Learning What a Single-Stranded DNA-Binding Protein Wants from a Small Helical Binder

The target is a single-stranded DNA-binding protein, possibly one domain of it: MSGSLNKVQLIGRLGADPEIKQMVNGKNVARLSVATSQSWKDKSTGERKEKTEWHRVVIFNEGLVNIVQQYLKKGANVYLEGQLSTRKWKDEKSGQDKYSTEVVLQGYNSSLTMLGGKNNPNNSNEASQEKSSLPNDQMSQDNSDLDDEIPF
The starting binder, a 67-residue minibinder and our first parent sequence: GLAYERAFKAMFRRVWRGASRRQRRFLRRNFPRYAAKYNRIRRNFPGLSPRQLALIMRNRIRAHLAQ

Backbone model:
Amino acid sequence: MSGSLNKVQLIGRLGADPEIKQMVNGKNVARLSVATSQSWKDKSTGERKEKTEWHRVVIFNEGLVNIVQQYLKKGANVYLEGQLSTRKWKDEKSGQDKYSTEVVLQGYNSSLTMLGGKNNPNNSNEASQEKSSLPNDQMSQDNSDLDDEIPF
Amino acid sequence: GLAYERAFKAMFRRVWRGASRRQRRFLRRNFPRYAAKYNRIRRNFPGLSPRQLALIMRNRIRAHLAQ
């Protein structure tokens, strides 16, 4: 299986508040509805045209679910990275098997970034980075030790 | 151009400043990979501002450090 690639990148907006469900094993799963839009000018009429695609996004990554639960709301602008998965489900109305293609965020290779700070509680995006205190950070960078230099 | 380079470097400096000695070795080792990813995402999403792209890359780097 090393010869395949399954990678999706999207930038879009949430069309609804996230749904959070708890699985039997106690872990939470987040489901998002993400809209992406294209617009263009119709050459024959001069009119502005727009097409919106709706994407189902499922998040199993526990750290990302926590961010979603605490900070994401309808209308939020996000960047995300995950993989395609198609699942089967039964439509109660018709009794038939139905298929849904979803973007799944799971594991280290998944990513979610909030792009517009105004949709979040105060300091939420930047508060998640304040946890890293590093006791050895007092080692002087002004000494002759250039081995600790930033790579540019 | 220049604004994107400045945003990447500013973001990376903040990550570097908060990193342990071991984490700094990891960051240095992977720096070309991070720079390449930054430029690749920029090409794929040209509407991103320098700040937005730096935030995306910061989150990817932090996830990478955590594995």

Every structure and every verdict on binding here was computed, and none of it was measured at the bench.

1. The first design carried F45K/R51Y/R60L, and it was far inferior to the parent sequence by the score. In the parent sequence, F45 sat in the loop before helix 3 and packed against the target's Q9, I11 and Y79. R60, on helix 3, formed a salt bridge with the target's E81, although it also lay near K7, another positive charge. R51 had no steady partner. The model could not place the new binder with any confidence, so there are no new contacts to read. A likely factor is that leucine has no charge to offer E81, but three mutations came together and none can be blamed alone. The parent sequence stayed as it was.

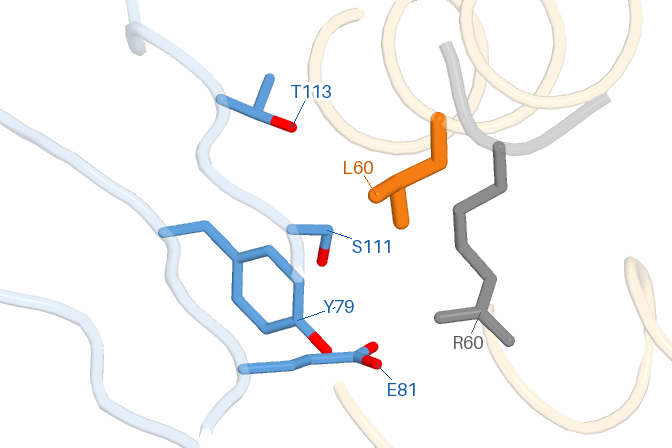
Close-up of R60L with target residues Y79, E81, S111 and T113; old side chain gray, new one orange, target blue. Dashes in these pictures mark polar contacts in a single prediction; the text follows the consensus of the predictions, so the two can differ.

2. Next came G18A/K37R/N59S, and this design was inferior by the score. N59, on helix 3, had hydrogen-bonded to T113 on a target strand; S59 only grazed L112 and T113. On helix 2, K37 had touched nothing steadily, whereas R37 came close to the target's K7, positive facing positive. Position 18, at the end of helix 1, had no steady contact before or after. The shorter serine probably could not replace what asparagine did, though the crowding of charge near K7 may have mattered too. The parent sequence was kept.

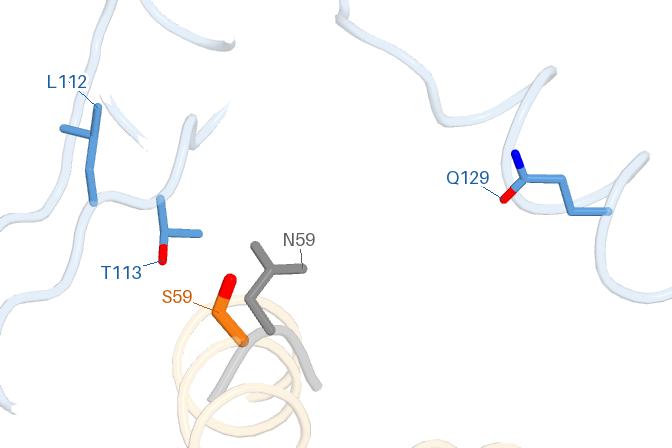
Close-up of N59S with target residues L112, T113 and Q129.

3. The third design, L55T/R58L/Q67N, was predicted to be harmless, level with the parent sequence. All three positions lie on helix 3 or just past it. T55 packed on the target's T113, where L55 had only brushed T113 and M114. R58 gave up a faint contact with N125 and Q129, and Q67 gave up its packing on Y108. The binder shifted a little, and its K37 picked up a salt bridge with E81. Perhaps that gain offset the small losses. A tie did not displace the parent sequence, so these mutations were not carried forward.

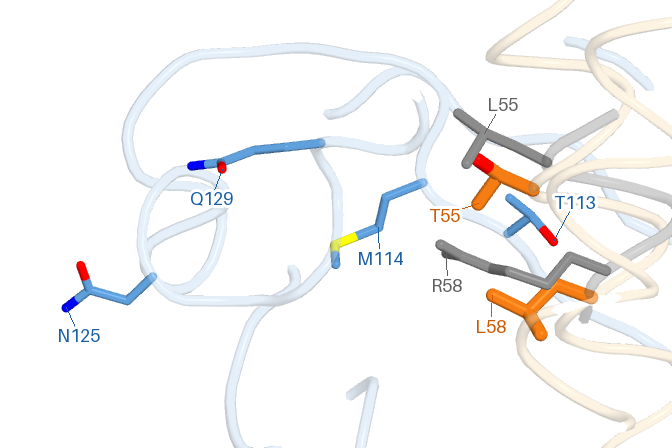
Close-up of R58L and L55T with target residues T113, M114, N125 and Q129.

4. N44D/L55N/R60I followed, and it was far inferior by the score. Once more the model found no placement it could trust. In the parent sequence, N44 and L55 made only light contacts, with the target's Q9 and with T113 and M114, while R60 held the salt bridge to E81. Isoleucine, like the leucine tried earlier, is uncharged, so losing that pairing is a reasonable suspect. The other two mutations were never separated from it, however. The parent sequence went on unchanged.

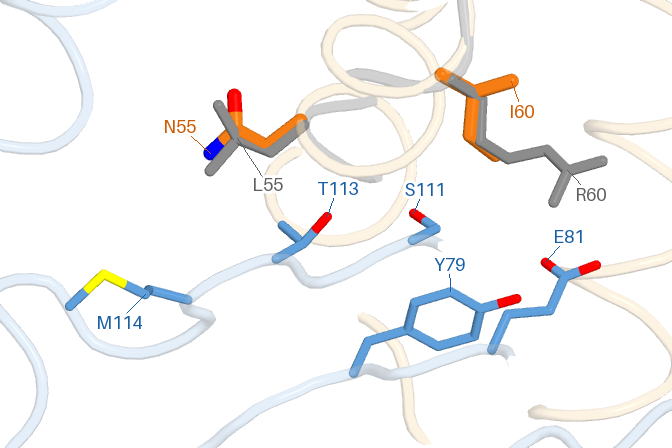
Close-up of R60I and L55N, the variant laid onto the earlier design's pose, with target residues Y79, E81, S111, T113 and M114.

5. The fifth design was R24K/F31T/F45I, inferior by the score. I45 still packed on I11 but no longer reached Q9 or Y79. On helix 2, T31 kept touching P151 and F152 near the target's C-terminal end, as F31 had, and K24 held a light contact with D148 while losing one with Q141. The whole binder shifted. Isoleucine is greasy but smaller than phenylalanine and not aromatic, which may be why it covered less of the strand surface. The parent sequence remained in place.

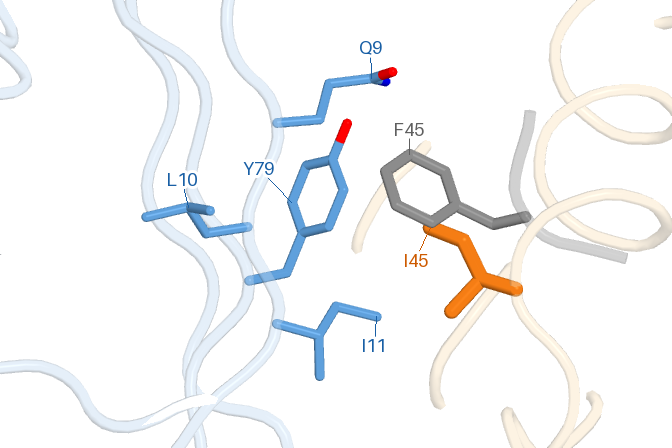
Close-up of F45I with target residues Q9, L10, I11 and Y79.

6. In K9R/Q52M/Q67Y, the mutations fell on helix 1, helix 3 and the C-terminal tail, and the design was far inferior by the score. Before the change, K9 packed on F152, Q52 packed on L115 and hydrogen-bonded to its backbone, and Q67 packed on Y108. Afterward no reliable pose emerged. Methionine is nonpolar and cannot make the side-chain hydrogen bond that glutamine made, which may have contributed. The contacts do not tell us how much each mutation cost. The parent sequence stood.

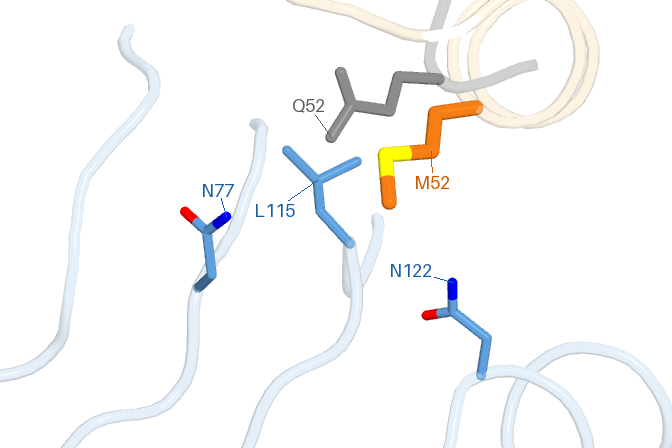
Close-up of Q52M with target residues N77, L115 and N122.

7. S20E/R60E/R62S was also far inferior by the score, and the model again gave no dependable placement. S20, in the loop between helices 1 and 2, had no steady partner. R62 had packed on the target's Q129, and R60 had paired with E81. Glutamate at position 60 would set negative against negative, so repulsion is a plausible part of the trouble, with the caveat that two other residues changed as well. The parent sequence was retained.

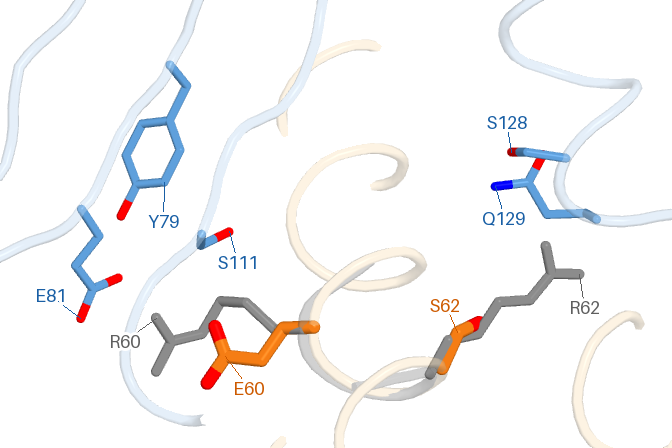
Close-up of R60E and R62S, the variant laid onto the earlier design's pose, with target residues Y79, E81, S111, S128 and Q129.

8. With Q23S/R51I/R62E, the design was inferior by the score. I51, at the start of helix 3, gained packing on the target's N123, where R51 had touched nothing steadily. E62 lost the packing on Q129 that R62 had provided, and S23 was as idle as Q23. Elsewhere, the binder's R21 formed a salt bridge with D148. Two contacts gained against one lost would not suggest a poorer design, so the contacts do not explain this result. The parent sequence was still the starting binder.

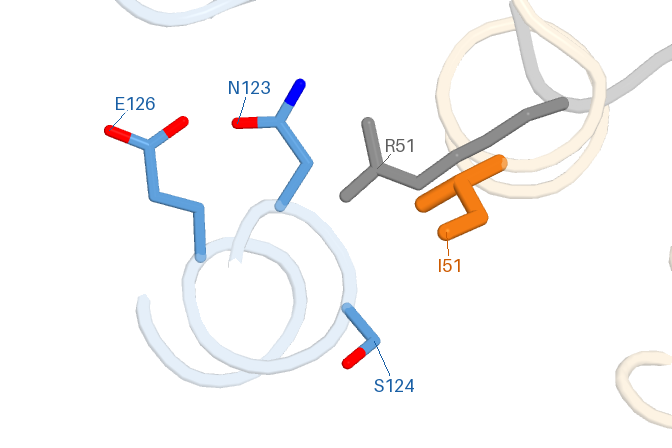
Close-up of R51I with target residues N123, S124 and E126.

9. G18A/K37H/R60K was far superior by the score, and all three mutations passed into a new parent sequence. K60 kept the salt bridge with E81 and added packing against it, though it still sat near K7. H37 lightly touched K7, and A18 had no steady contact, just like G18. As the binder shifted, W16 hydrogen-bonded to the backbone of L146 and R17 formed a salt bridge with D147, both near the target's C-terminal end. Keeping a positive charge opposite E81 fits the result, but the gain belongs to the set, since no design tested these mutations singly.

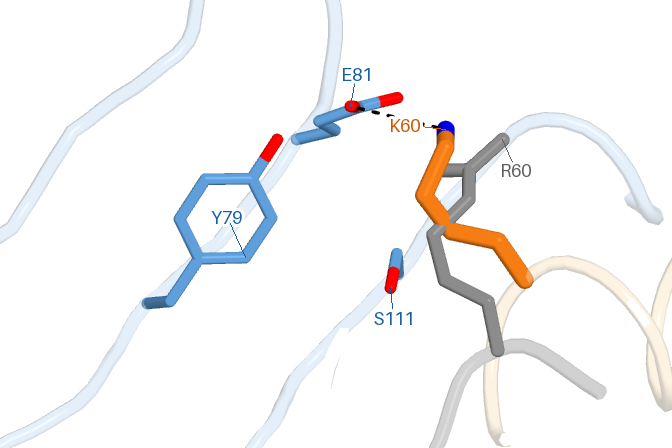
Close-up of R60K with target residues Y79, E81 and S111.

10. From that new parent sequence came H37R/N59S/K60I, which was far inferior by the score. I60 still packed on E81 but lost the salt bridge. R37 made a salt bridge with E81 instead, while also sitting close to K7. S59 hydrogen-bonded to S111 rather than to T113 as N59 had. So E81 still had a positive partner, only from a different position. It may be that a charge at 37 is a poor substitute for one at 60, though the serine could share the blame. The parent sequence with A18, H37 and K60 was kept.

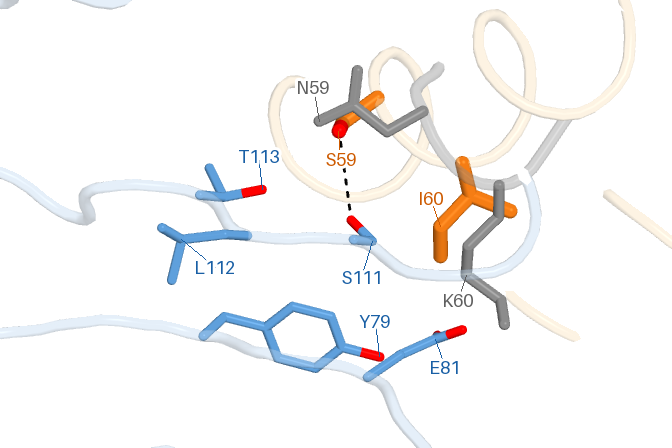
Close-up of K60I and N59S with target residues Y79, E81, S111, L112 and T113.

11. The design R13P/F31R/F45K was far inferior by the score, and the binder settled in a different pose. P13, on helix 1, packed on N143 instead of I150 and F152. R31 had no steady contact, where F31 had packed on P151 and F152. K45 kept I11 but lost Q9 and Y79. Replacing a greasy aromatic with a charged side chain at 31 suits the nonpolar P151 and F152 poorly, which is one likely cause among the three mutations. The parent sequence did not change.

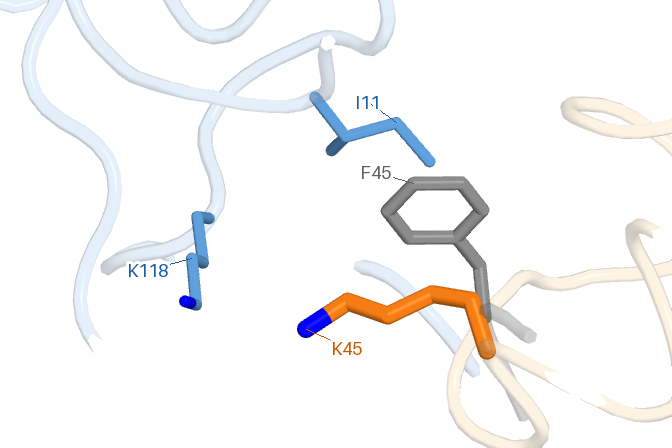
Close-up of F45K, the old binder laid onto the new pose, with target residues I11 and K118.

12. Q52E/A63N/H64Q, all on helix 3, was superior by the score and became the parent sequence. E52 still packed on L115, and its hydrogen bond moved from the backbone of L115 to that of G116. N63 hydrogen-bonded to N61 and to the backbone of G107, Y108 and S110, where A63 had only skimmed Y108. Q64, replacing an idle histidine, packed on Y108 and hydrogen-bonded to its backbone and to N109. The W16 and R17 contacts gained earlier were lost, as was K60's packing on E81. Polar side chains that can meet a polar loop probably outweighed those losses, though the three mutations share the credit.

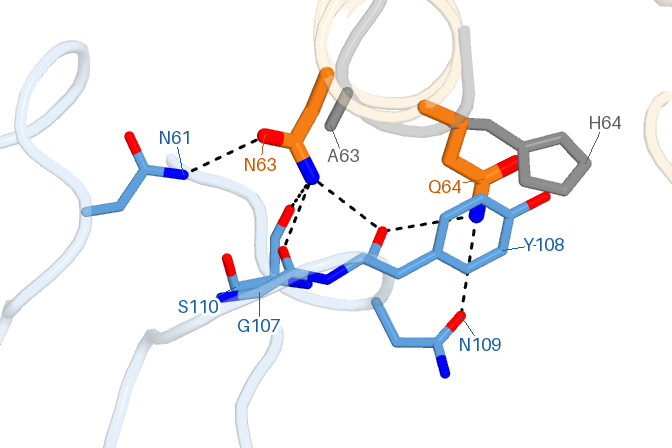
Close-up of A63N and H64Q, the old binder laid onto the new pose, with target residues N61, G107, Y108, N109 and S110.

13. P32R/R33H/R40D, all on helix 2, was predicted to be harmless, about equal to the parent sequence. R40 had sat near the target's K7, like charge beside like, and D40 removed that clash without making a steady contact of its own. R32 and H33 had none either. Elsewhere R24 gained a salt bridge with D148 and F45 regained packing on Q9, while N59 lost a hydrogen bond to the backbone of L112. The repulsion at K7 may have cost little to begin with. The parent sequence was not replaced.

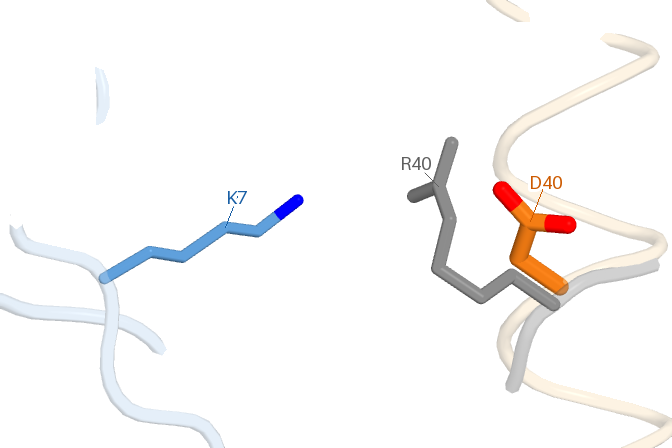
Close-up of R40D with target residue K7.

14. G1S/Y38F/I41L also left the score about where it was. L41, on helix 2, packed on Y79 just as I41 had. Positions 1 and 38 had no steady contact before or after, and R21 gained a salt bridge with D145. Isoleucine and leucine are similar in size and greasiness, so a neutral outcome is unsurprising. None of the three mutations was carried forward.

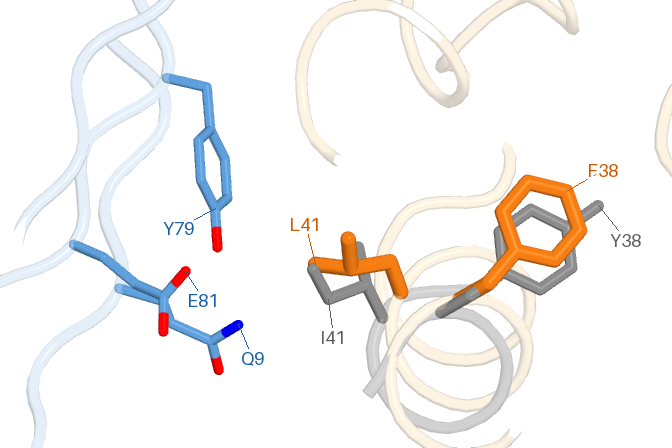
Close-up of I41L and Y38F with target residues Q9, Y79 and E81.

15. A18G/E52Q/Q64H returned three positions to their original residues, and the design was inferior by the score. Q52 went back to hydrogen-bonding with the backbone of L115 and still packed on it. H64 lost everything Q64 had made with Y108 and N109. As the binder shifted, H37 lost a hydrogen bond to E81 and N59 lost its bond to the backbone of L112, while F45 and K60 regained packing on Q9 and E81. The loss at 64 is the most visible, but glycine at 18 and glutamine at 52 may also have contributed. The parent sequence kept A18, E52 and Q64.

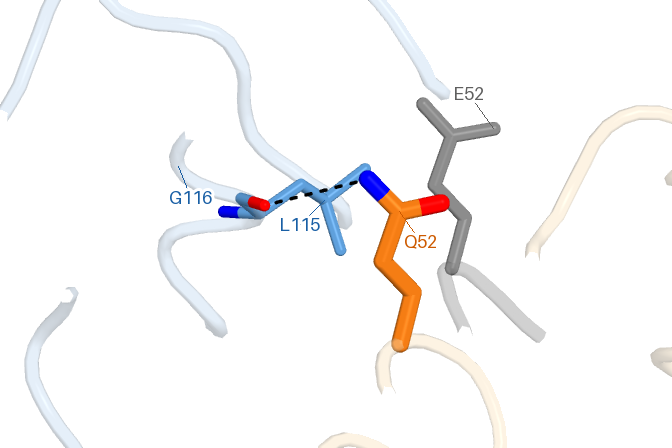
Close-up of E52Q with target residues L115 and G116.

16. I41V/E52V/K60T was far inferior by the score. V41 held its packing on Y79. V52 barely reached L115 and lost the hydrogen bond to the backbone of G116. T60 hydrogen-bonded to S111 but gave up the salt bridge with E81. L48, N59 and Q64 each lost a contact as well. Swapping two charged side chains for uncharged ones removed two polar anchors, a likely reason, though not one that separates 52 from 60. The parent sequence held.

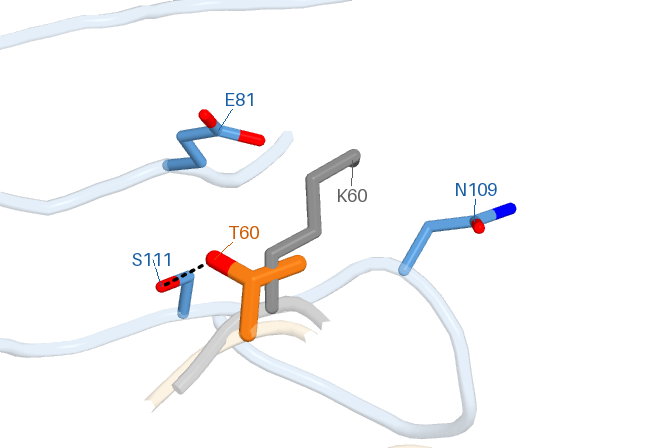
Close-up of K60T with target residues E81, N109 and S111.

17. R13W/R21L/R22L was inferior by the score. R21, at the start of helix 2, had packed on D142 and L146 and formed a salt bridge with D142; L21 had no steady contact. W13 lost R13's packing on I150, and position 22 was idle throughout. The binder shifted, and K9 and F12 lost packing at the target's C-terminal end. Leucine cannot pair with an acidic residue, which probably hurt, but R13W may have done so too. The parent sequence was left as it stood.

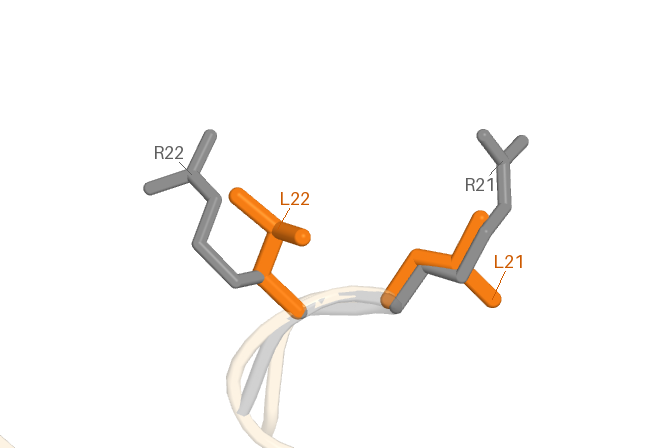
Close-up of R21L and R22L, the old binder laid onto the new pose, with no target residue near enough to be drawn.

The best design of the run was therefore the starting binder with G18A/K37H/Q52E/R60K/A63N/H64Q, far superior to the start by the score: GLAYERAFKAMFRRVWRAASRRQRRFLRRNFPRYAAHYNRIRRNFPGLSPRELALIMRNKIRNQLAQ

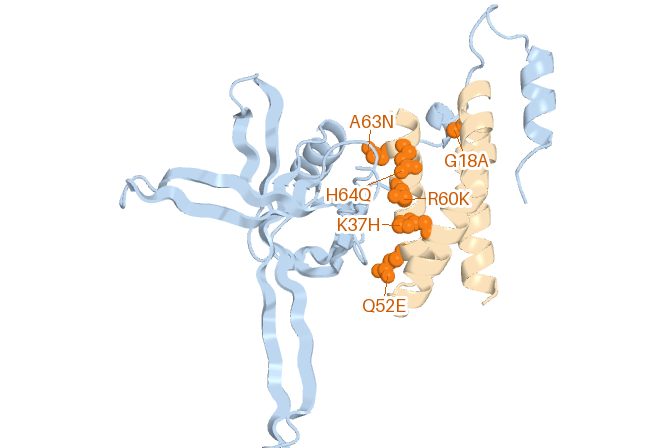
The whole final complex, target pale blue and binder pale orange, with side chains that differ from the start as orange spheres.

So what does this target want from a binder? The predictions favor a positive side chain at 60, facing E81. Leucine, isoleucine, glutamate and threonine there all belonged to far inferior designs, and lysine belonged to the far superior one, although never alone. They favor a polar side chain at 52 that can reach the backbone near L115 and G116, with glutamate in the best design and nonpolar methionine and valine in far inferior ones. At 63 and 64, asparagine and glutamine suit the loop around Y108, and at 59 asparagine looks safer than serine.

The greasy surfaces ask for greasy partners. Phenylalanine at 45 covers the strands around I11, and lysine or isoleucine there appeared only in inferior designs. F12, W16 and F31 cover I150, P151 and F152. Of these only F31 was varied, and both threonine and arginine came with losses. Near the acidic D142, arginine at 21 is the sensible choice, on the evidence of one mixed design.

Other places look forgiving. Changes at 32, 33 and 40, leucine at 41, and threonine at 55 were predicted to be harmless in the sets tried. What to avoid, then, is removing or reversing the charge opposite E81, putting charge against the nonpolar end of the target, and trusting a count of contacts by itself, since the eighth design gained contacts and still fell short.